# Substitutions in a minibinder against an invasion associated locus B protein

The target, an invasion associated locus B family protein from an Alphaproteobacteria bacterium: MDISSFRARILPRGLAEAALALGSLAVAAAATAAPQLLGNFDRWDAYKSTEAQGVVCYVVAEPQSKEPAGAKRDPVFLVINTWPAKSIKHQPNVQIGYPFKDGSEASAQVGSDKFSFFTQGESAWIKANEDEVRFVEALKNGSEVTIQGVSRRGTLTTDTYALKGISSALQKAEEACK

The starting 65-residue helical minibinder: MSIMQKYIERLKQVKDREEALEVMFEFMRQLPPDSPEYRQIKELYLSVYFSGGDDDFIAYLKDYA

Co-folded model of the target and the binder:
């Protein structure tokens, strides 16, 4: 998966600004351009976004703890997205908050279940669809997931995500993107 | 000038997606993670992350601000 695949159309700006100039319903135009919060489910938030290539729905959380503590990092997220127009369902993506060491893998562990992620830049994905399905099922049945990565300088990080709420968030996102 | 006003002014000056993301990260790091301001920037970042439209995204940011 290539980050450039996020190319999508944002609502034309002229129409939104014209609505603002008329002093009516500019909020509606802005709402169609920005992601719609579907709900908060403990640490998991569900969103729907309308893109040029169709709707995309996703759930996102930040880790409850990051090791080593206090390190300067870009924001860290675990995301699971569904984009029907691109035949993507429940695709996990890790934003680790630093450039991964070239050629390294990231790993996730839910209880005794382990999963490998290939890395590119600051992002990580699971390669095989069967493993994506297995991972999402583990997330729905677990209490925490730990994600480990190694930086370009060799620093090992361990990020722990609470999983309470993820099943409800995923259900909400799935309903919105049917 | 408020932190969000500074953020908006910086976004108007970005030339590409990478610069936009750098601005978003810089300001997110300055905000409490539970603040409405942090959430607003995070939502835009995630929208851009899944949208993938560099040229259209930059035009949107400048119009949004």
């Amino acid at each position: 998966m290539d980050i450039s695949s996020f190319r999508a159309r944002i609502l034309p700006r002229g129409l939104a600004e014209a609505a603002l100039a008329l002093g009516s319903l500019a909020v509606a135009a802005a709402a169609t351009a920005a992601p719609q919060l579907l709900g908060n489910f403990d640490r998991w938030d569900a969103y729907k976004s309308t893109e040029a290539q169709g709707v995309v729905c996703y759930v996102v959380a930040e880790p409850q703890s990051k090791e080593p503590a206090g390190a300067k990092r870009d924001p860290v997220f675990l995301v699971i997205n569904t984009w029907p127009a691109k035949s993507i369902k429940h695709q996990p993506n890790v934003q680790i908050g630093y450039p991964f060491k070239d050629g390294s893998e990231a790993s996730a562990q839910v209880g005794s279940d382990k999963f490998s992620f290939f890395t590119q830049g600051e992002s990580a994905w699971i390669k095989a669809n069967e493993d994506e399905v297995r991972f999402v099922e583990a997330l729905k049945n677990g209490s925490e997931v730990t994600i480990q990565g190694v930086s370009r300088r060799g620093t090992l990080t361990t990020d722990t995500y609470a999983l309470k709420g993820i099943s409800s968030a995923l259900q909400k996102a799935e309903e919105a993107c049917k | 000038m408020s932190i969000m006003q500074k953020y908006i002014e910086r976004l108007k000056q970005v030339k590409d997606r990478e610069e936009a993301l750098e601005v978003m990260f810089e300001f997110m790091r300055q905000l409490p993670p539970d603040s409405p301001e942090y959430r607003q920037i995070k939502e835009l970042y995630l929208s851009v992350y899944f949208s993938g439209g560099d040229d259209d995204f930059i035009a949107y940011l400048k119009d949004y601000a």

The site is mostly a face of target strands, with aromatic and aliphatic residues (Y47, Y58, V60, F77, V79) among polar ones and the acids D45, E62 and D74. The binder meets it mainly with helix 3, helped by helix 2.

All structures and binding effects here are computed, not measured. Each candidate is compared with the current lead, initially the starting design. Residues belong to the binder unless marked as the target's.

## Candidate 1

Q: R39 in helix 3 forms a salt bridge with target D45. Is R39F bad news for predicted binding?

A: Yes, predicted binding suffers, and no reliable docking emerges. Phenylalanine cannot pair with an acid, which probably explains the loss.

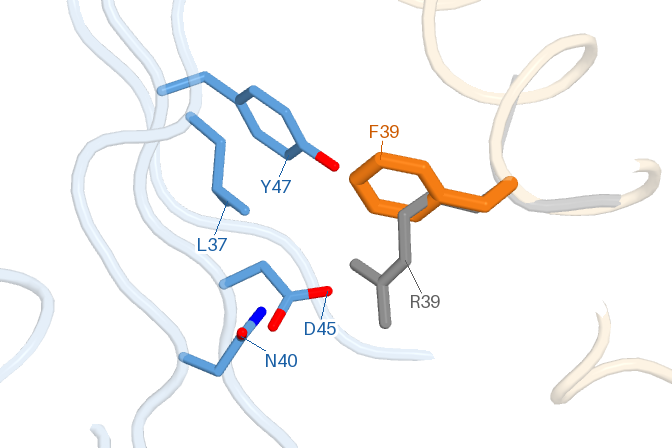
R39F, laid onto the earlier design's pose, near target L37, N40, D45 and Y47, with the old side chain gray, the new orange and target residues blue. Dashes in these pictures mark polar contacts in a single prediction; the text follows the consensus of the predictions, so the two can differ.

## Candidate 2

Q: D63 in helix 4 has no lasting target contact. Does D63E enhance predicted affinity?

A: No, it is comparable. The longer acid only grazes target L25, apparently too little to matter.

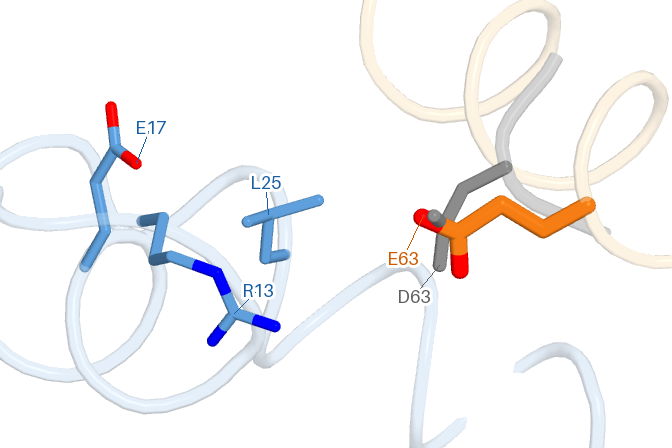
D63E near target R13, E17 and L25.

## Candidate 3

Q: F50 in helix 3 rests against target Y58, V79 and N81. After F50V, how well should the binder bind?

A: Probably about as well as before. Valine keeps only target Y58, but the binder resettles and L46 reaches target F77, perhaps compensating.

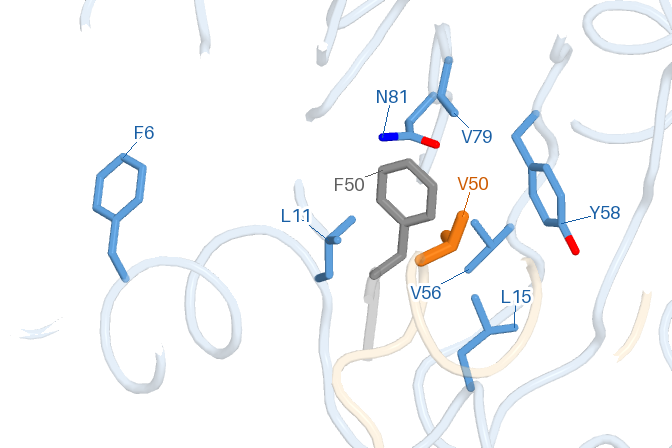
F50V near target V56, Y58, V79 and N81.

## Candidate 4

Q: F25 in helix 2 lies against target D74 and P75. Does predicted binding rise after F25L?

A: No, it stays flat. Leucine touches both residues, so an aromatic ring seems unnecessary.

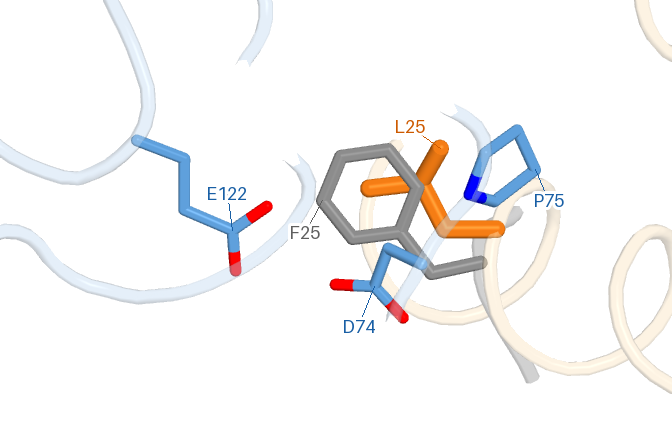
F25L near target D74, P75 and E122.

## Candidate 5

Q: Loop residue P32 has no stable target contact, E43 in helix 3 touches and hydrogen-bonds to target Y47, and loop residue S51 hydrogen-bonds to target E51. Are P32E, E43G and S51L together tolerated without loss of predicted affinity?

A: Yes, predicted affinity even improves, and this becomes the current lead. E32 stays clear of the target, G43's backbone hydrogen-bonds to target Y58, and L51 leans on target E51. R39 also gains target L37 and N40. Glycine may let the helix sit closer, but no single substitution can be credited.

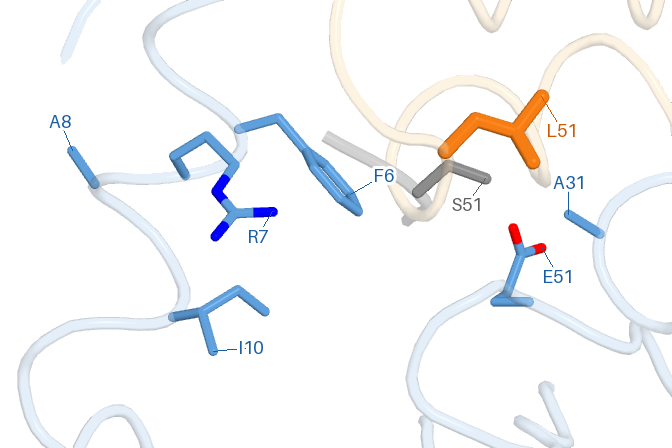
S51L near target F6, A31 and E51.

## Candidate 6

Q: E18 in helix 2 skims target M1 and I3. Is predicted binding weaker or stronger with E18K?

A: Neither. Lysine finds no regular partner, suggesting that charge at this peripheral position matters little.

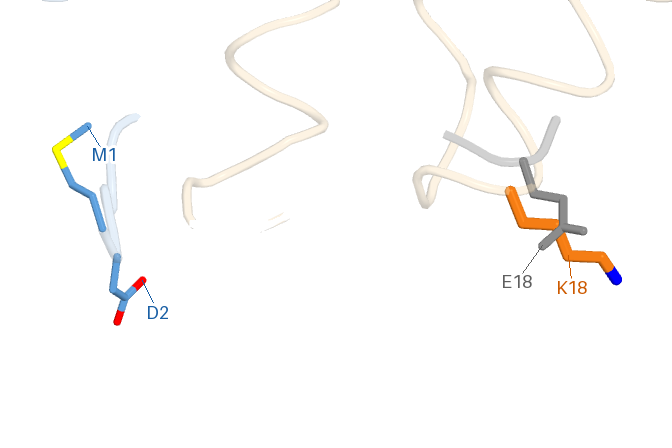
E18K near target M1 and D2.

## Candidate 7

Q: R39 now touches target L37 and N40, pairs with target D45 and hydrogen-bonds through its backbone to target Y47. Does R39Y spell trouble for predicted binding?

A: Yes, predicted binding suffers badly, with no trustworthy placement of the binder. As with phenylalanine, a rigid, uncharged ring seems a poor replacement for a flexible cation.

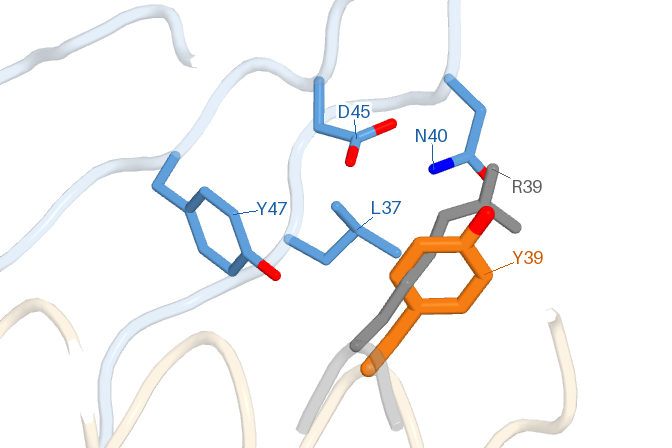
R39Y near target L37, N40, D45 and Y47.

## Candidate 8

Q: L46 in helix 3 sits against target Y58, V60 and F77. Does the L46V variant show enhanced predicted affinity?

A: Yes, it is enhanced, and this becomes the current lead. Valine keeps all three partners and adds target V79, while F50 gains target V79 and N93. The shorter side chain probably fits this hydrophobic patch more snugly.

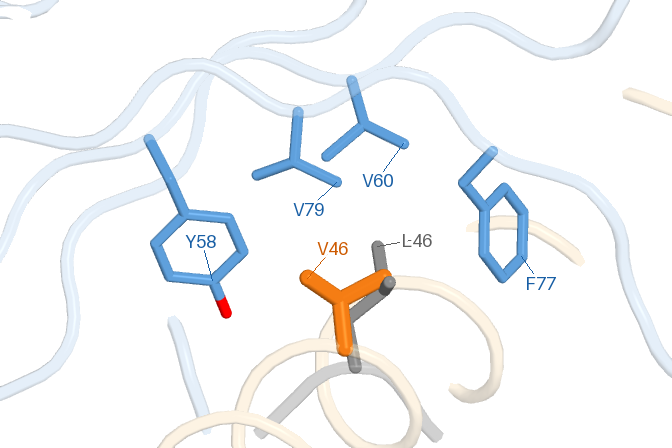
L46V near target Y58, V60, F77 and V79.

## Candidate 9

Q: R39 pairs with target D45, D54 in helix 4 has no lasting target contact, and loop residue Y64 touches target A34. After R39T, D54A and Y64R, how well should the binder bind?

A: Probably less well than before. T39 retains target L37 and Y47 but loses the salt bridge, A54 stays unengaged, and R64 only brushes the target. The missing charge pair is a plausible cause, though not isolated here.

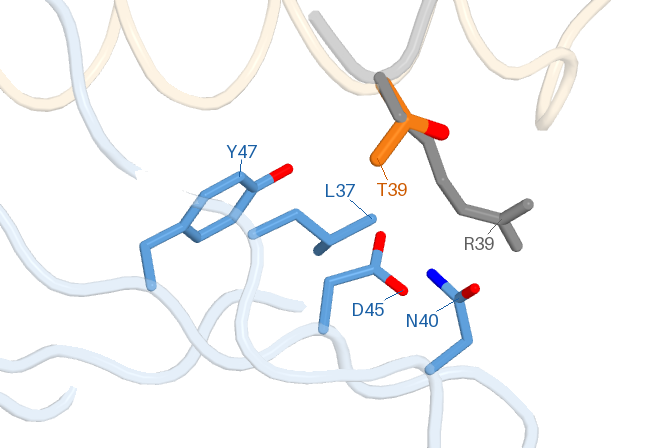
R39T near target L37, N40, D45 and Y47, with the old binder laid onto the new pose.

## Candidate 10

Q: Y38 in helix 3 touches and hydrogen-bonds to target E62. Determine whether predicted binding rises after Y38E.

A: No, it falls. E38 sits near target E62, and K42 loses a contact with that residue. Repulsion between the acids probably replaces a useful hydrogen bond.

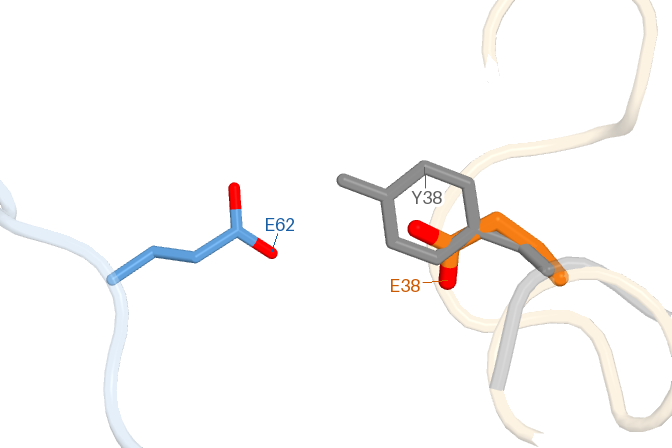
Y38E near target E62.

## Candidate 11

Q: F25 touches target D74 and P75, F50 touches target V79, N81 and N93, and Y60 in helix 4 touches target T32. Are F25Y, F50Y and Y60N tolerated without loss of predicted affinity?

A: Yes, with predicted affinity about unchanged. Y25 adds a hydrogen bond to the backbone of target R73, Y50 hydrogen-bonds to target N81 and Q91, and N60 keeps target T32. The new bonds may merely replace ones made with water.

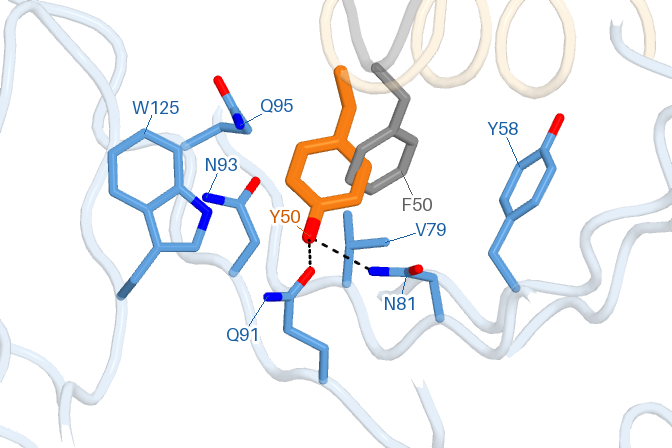
F50Y near target V79, N81, Q91 and N93.

## Candidate 12

Q: R39 pairs with target D45, F50 touches target V79, N81 and N93, and D55 in helix 4 grazes target V27. Is the binder with R39K, F50G and D55E predicted to be weaker or stronger?

A: Neither. K39 preserves arginine's contacts, salt bridge included, suggesting that a long cation is what counts. G50 only skims target Q95, and E55 has no regular partner.

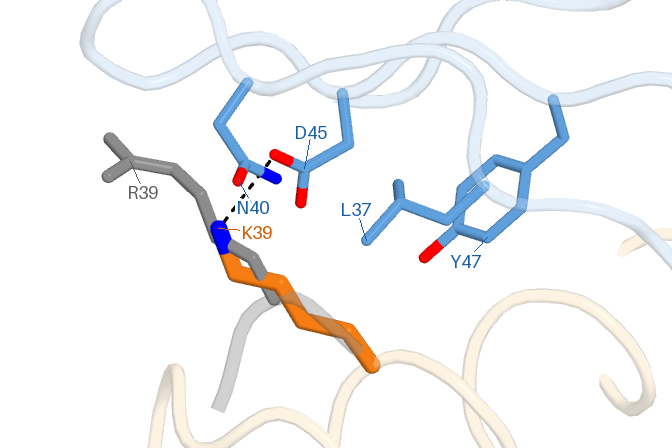
R39K near target L37, N40, D45 and Y47.

## Candidate 13

Q: F50 touches target V79, N81 and N93, while loop residue G53 and neighboring D54 lack stable target contacts. Are F50G, G53D and D54E bad news for predicted binding?

A: No, the prediction is neutral. G50 gives up the ring's contacts, but D53 meets target F6, E54 hydrogen-bonds to target S123 and touches target W125, and D56 pairs with target K86. This rearrangement may offset any loss.

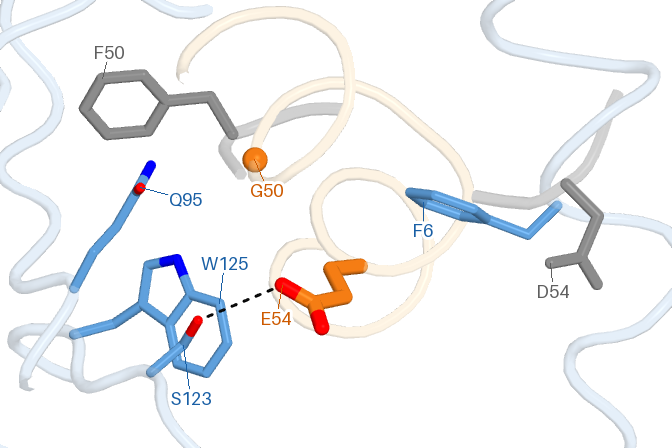
F50G and D54E near target F6, Q95, S123 and W125, with the old binder laid onto the new pose.

## Candidate 14

Q: F50 still rests against target V79, N81 and N93. Does F50A alone enhance predicted affinity?

A: No, it is comparable. Alanine just brushes target N93 and Q95, so the ring appears dispensable despite its contacts.

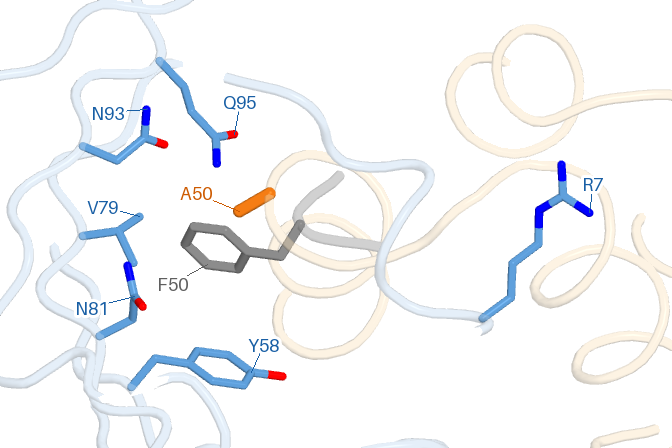
F50A near target V79, N81, N93 and Q95.

## Candidate 15

Q: F25 touches target D74 and P75, G43's backbone bonds to target Y58, and I58 in helix 4 has no lasting target contact. After F25A, G43D and I58V, how well should the binder bind?

A: Probably far less well, and no credible docking is found. Aspartate might crowd the close approach at 43, and alanine might leave target P75 uncovered, but the effects cannot be separated.

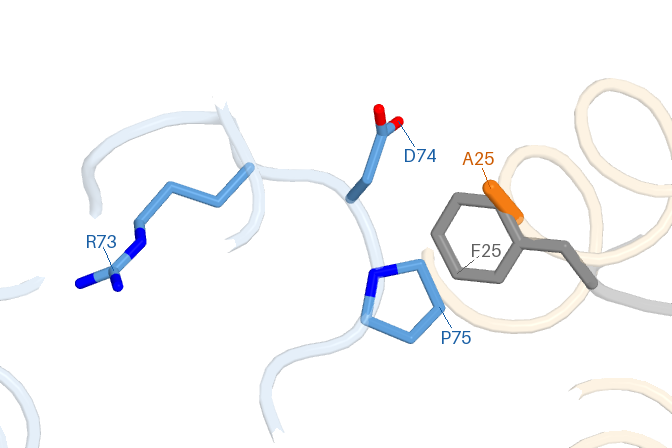
F25A near target R73, D74 and P75.

## Candidate 16

Q: F25 lies against target D74 and P75, V46 against target Y58, V60, F77 and V79, and F50 against target V79, N81 and N93. Does predicted binding rise after F25D, V46F and F50L?

A: No, it falls sharply. D25 brings negative charge beside target D74, F46 loses target V60 and F77, and L50 moves to target W125. Repulsion at 25 and excess bulk at 46 are both plausible causes.

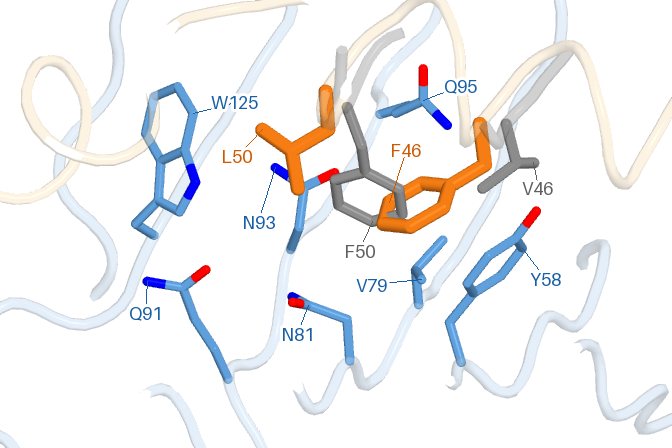
F50L and V46F near target Y58, V79, N81 and W125.

## Candidate 17

Q: F25 still touches target D74 and P75. Is F25R tolerated without loss of predicted affinity?

A: Yes, predicted affinity improves, and this becomes the current lead. Arginine keeps both contacts and adds a salt bridge to target D74, while M28 regains target P75. Its long stem probably stands in for the ring while its tip matches the acid.

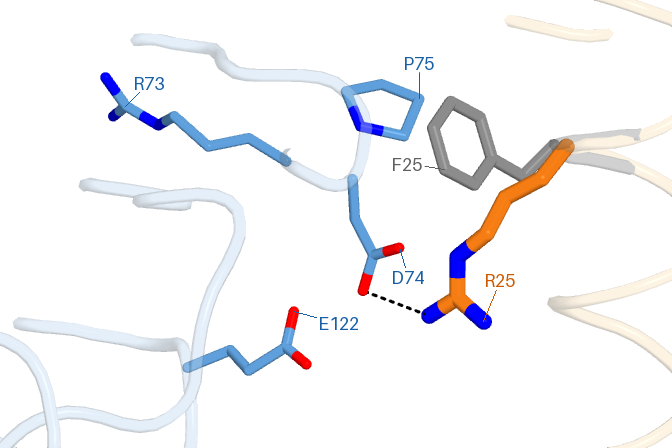
F25R near target R73, D74, P75 and E122.

## Candidate 18

Q: Y49 in helix 3 leans on target Q95. Is predicted binding weaker or stronger with Y49F?

A: Neither. Phenylalanine keeps that contact, so the hydroxyl seems to add little.

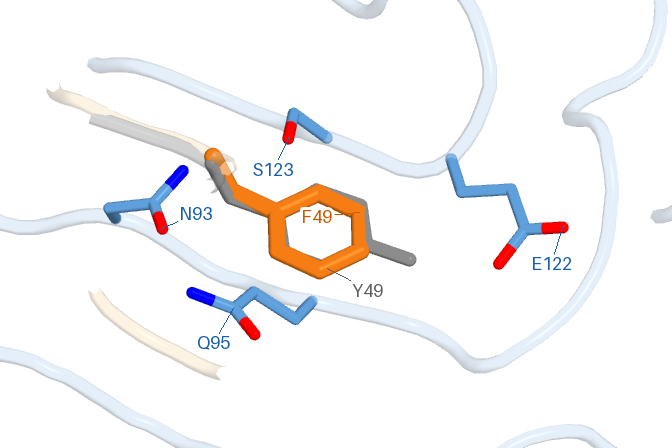
Y49F near target N93, Q95, E122 and S123.

## What this target wants

The best design is candidate 17, carrying F25R, P32E, E43G, L46V and S51L: MSIMQKYIERLKQVKDREEALEVMREFMRQLEPDSPEYRQIKGLYVSVYFLGGDDDFIAYLKDYA

It is predicted to bind far better than the starting design, with a confidently modelled interface.

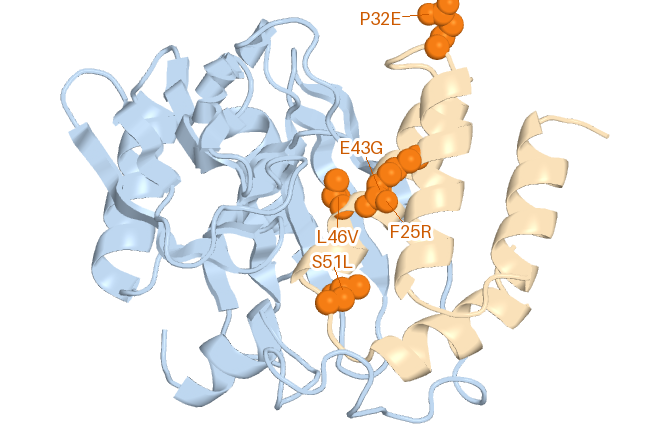
The final complex, target pale blue and binder pale orange, with side chains that differ from the start as orange spheres.

The predictions favor a hydrophobic center flanked by partners for the target's acids. Position 39 wants arginine or lysine for target D45, position 25 does best with arginine for target D74, and Y38 suits target E62. K42, never varied, forms salt bridges with target D45 and E62.

At the center, the predictions favor compact valine at 46, against target Y58, V60, F77 and V79. Glycine at 43 and leucine at 51 are worth keeping, though they were introduced only in a group. Position 50 accepts side chains large and small, and 49 accepts tyrosine or phenylalanine.

Avoid aromatic residues at 39 and an acid at 38. Alanine or aspartate at 25, aspartate at 43 and phenylalanine at 46 are also suspect, although each appears only alongside other substitutions.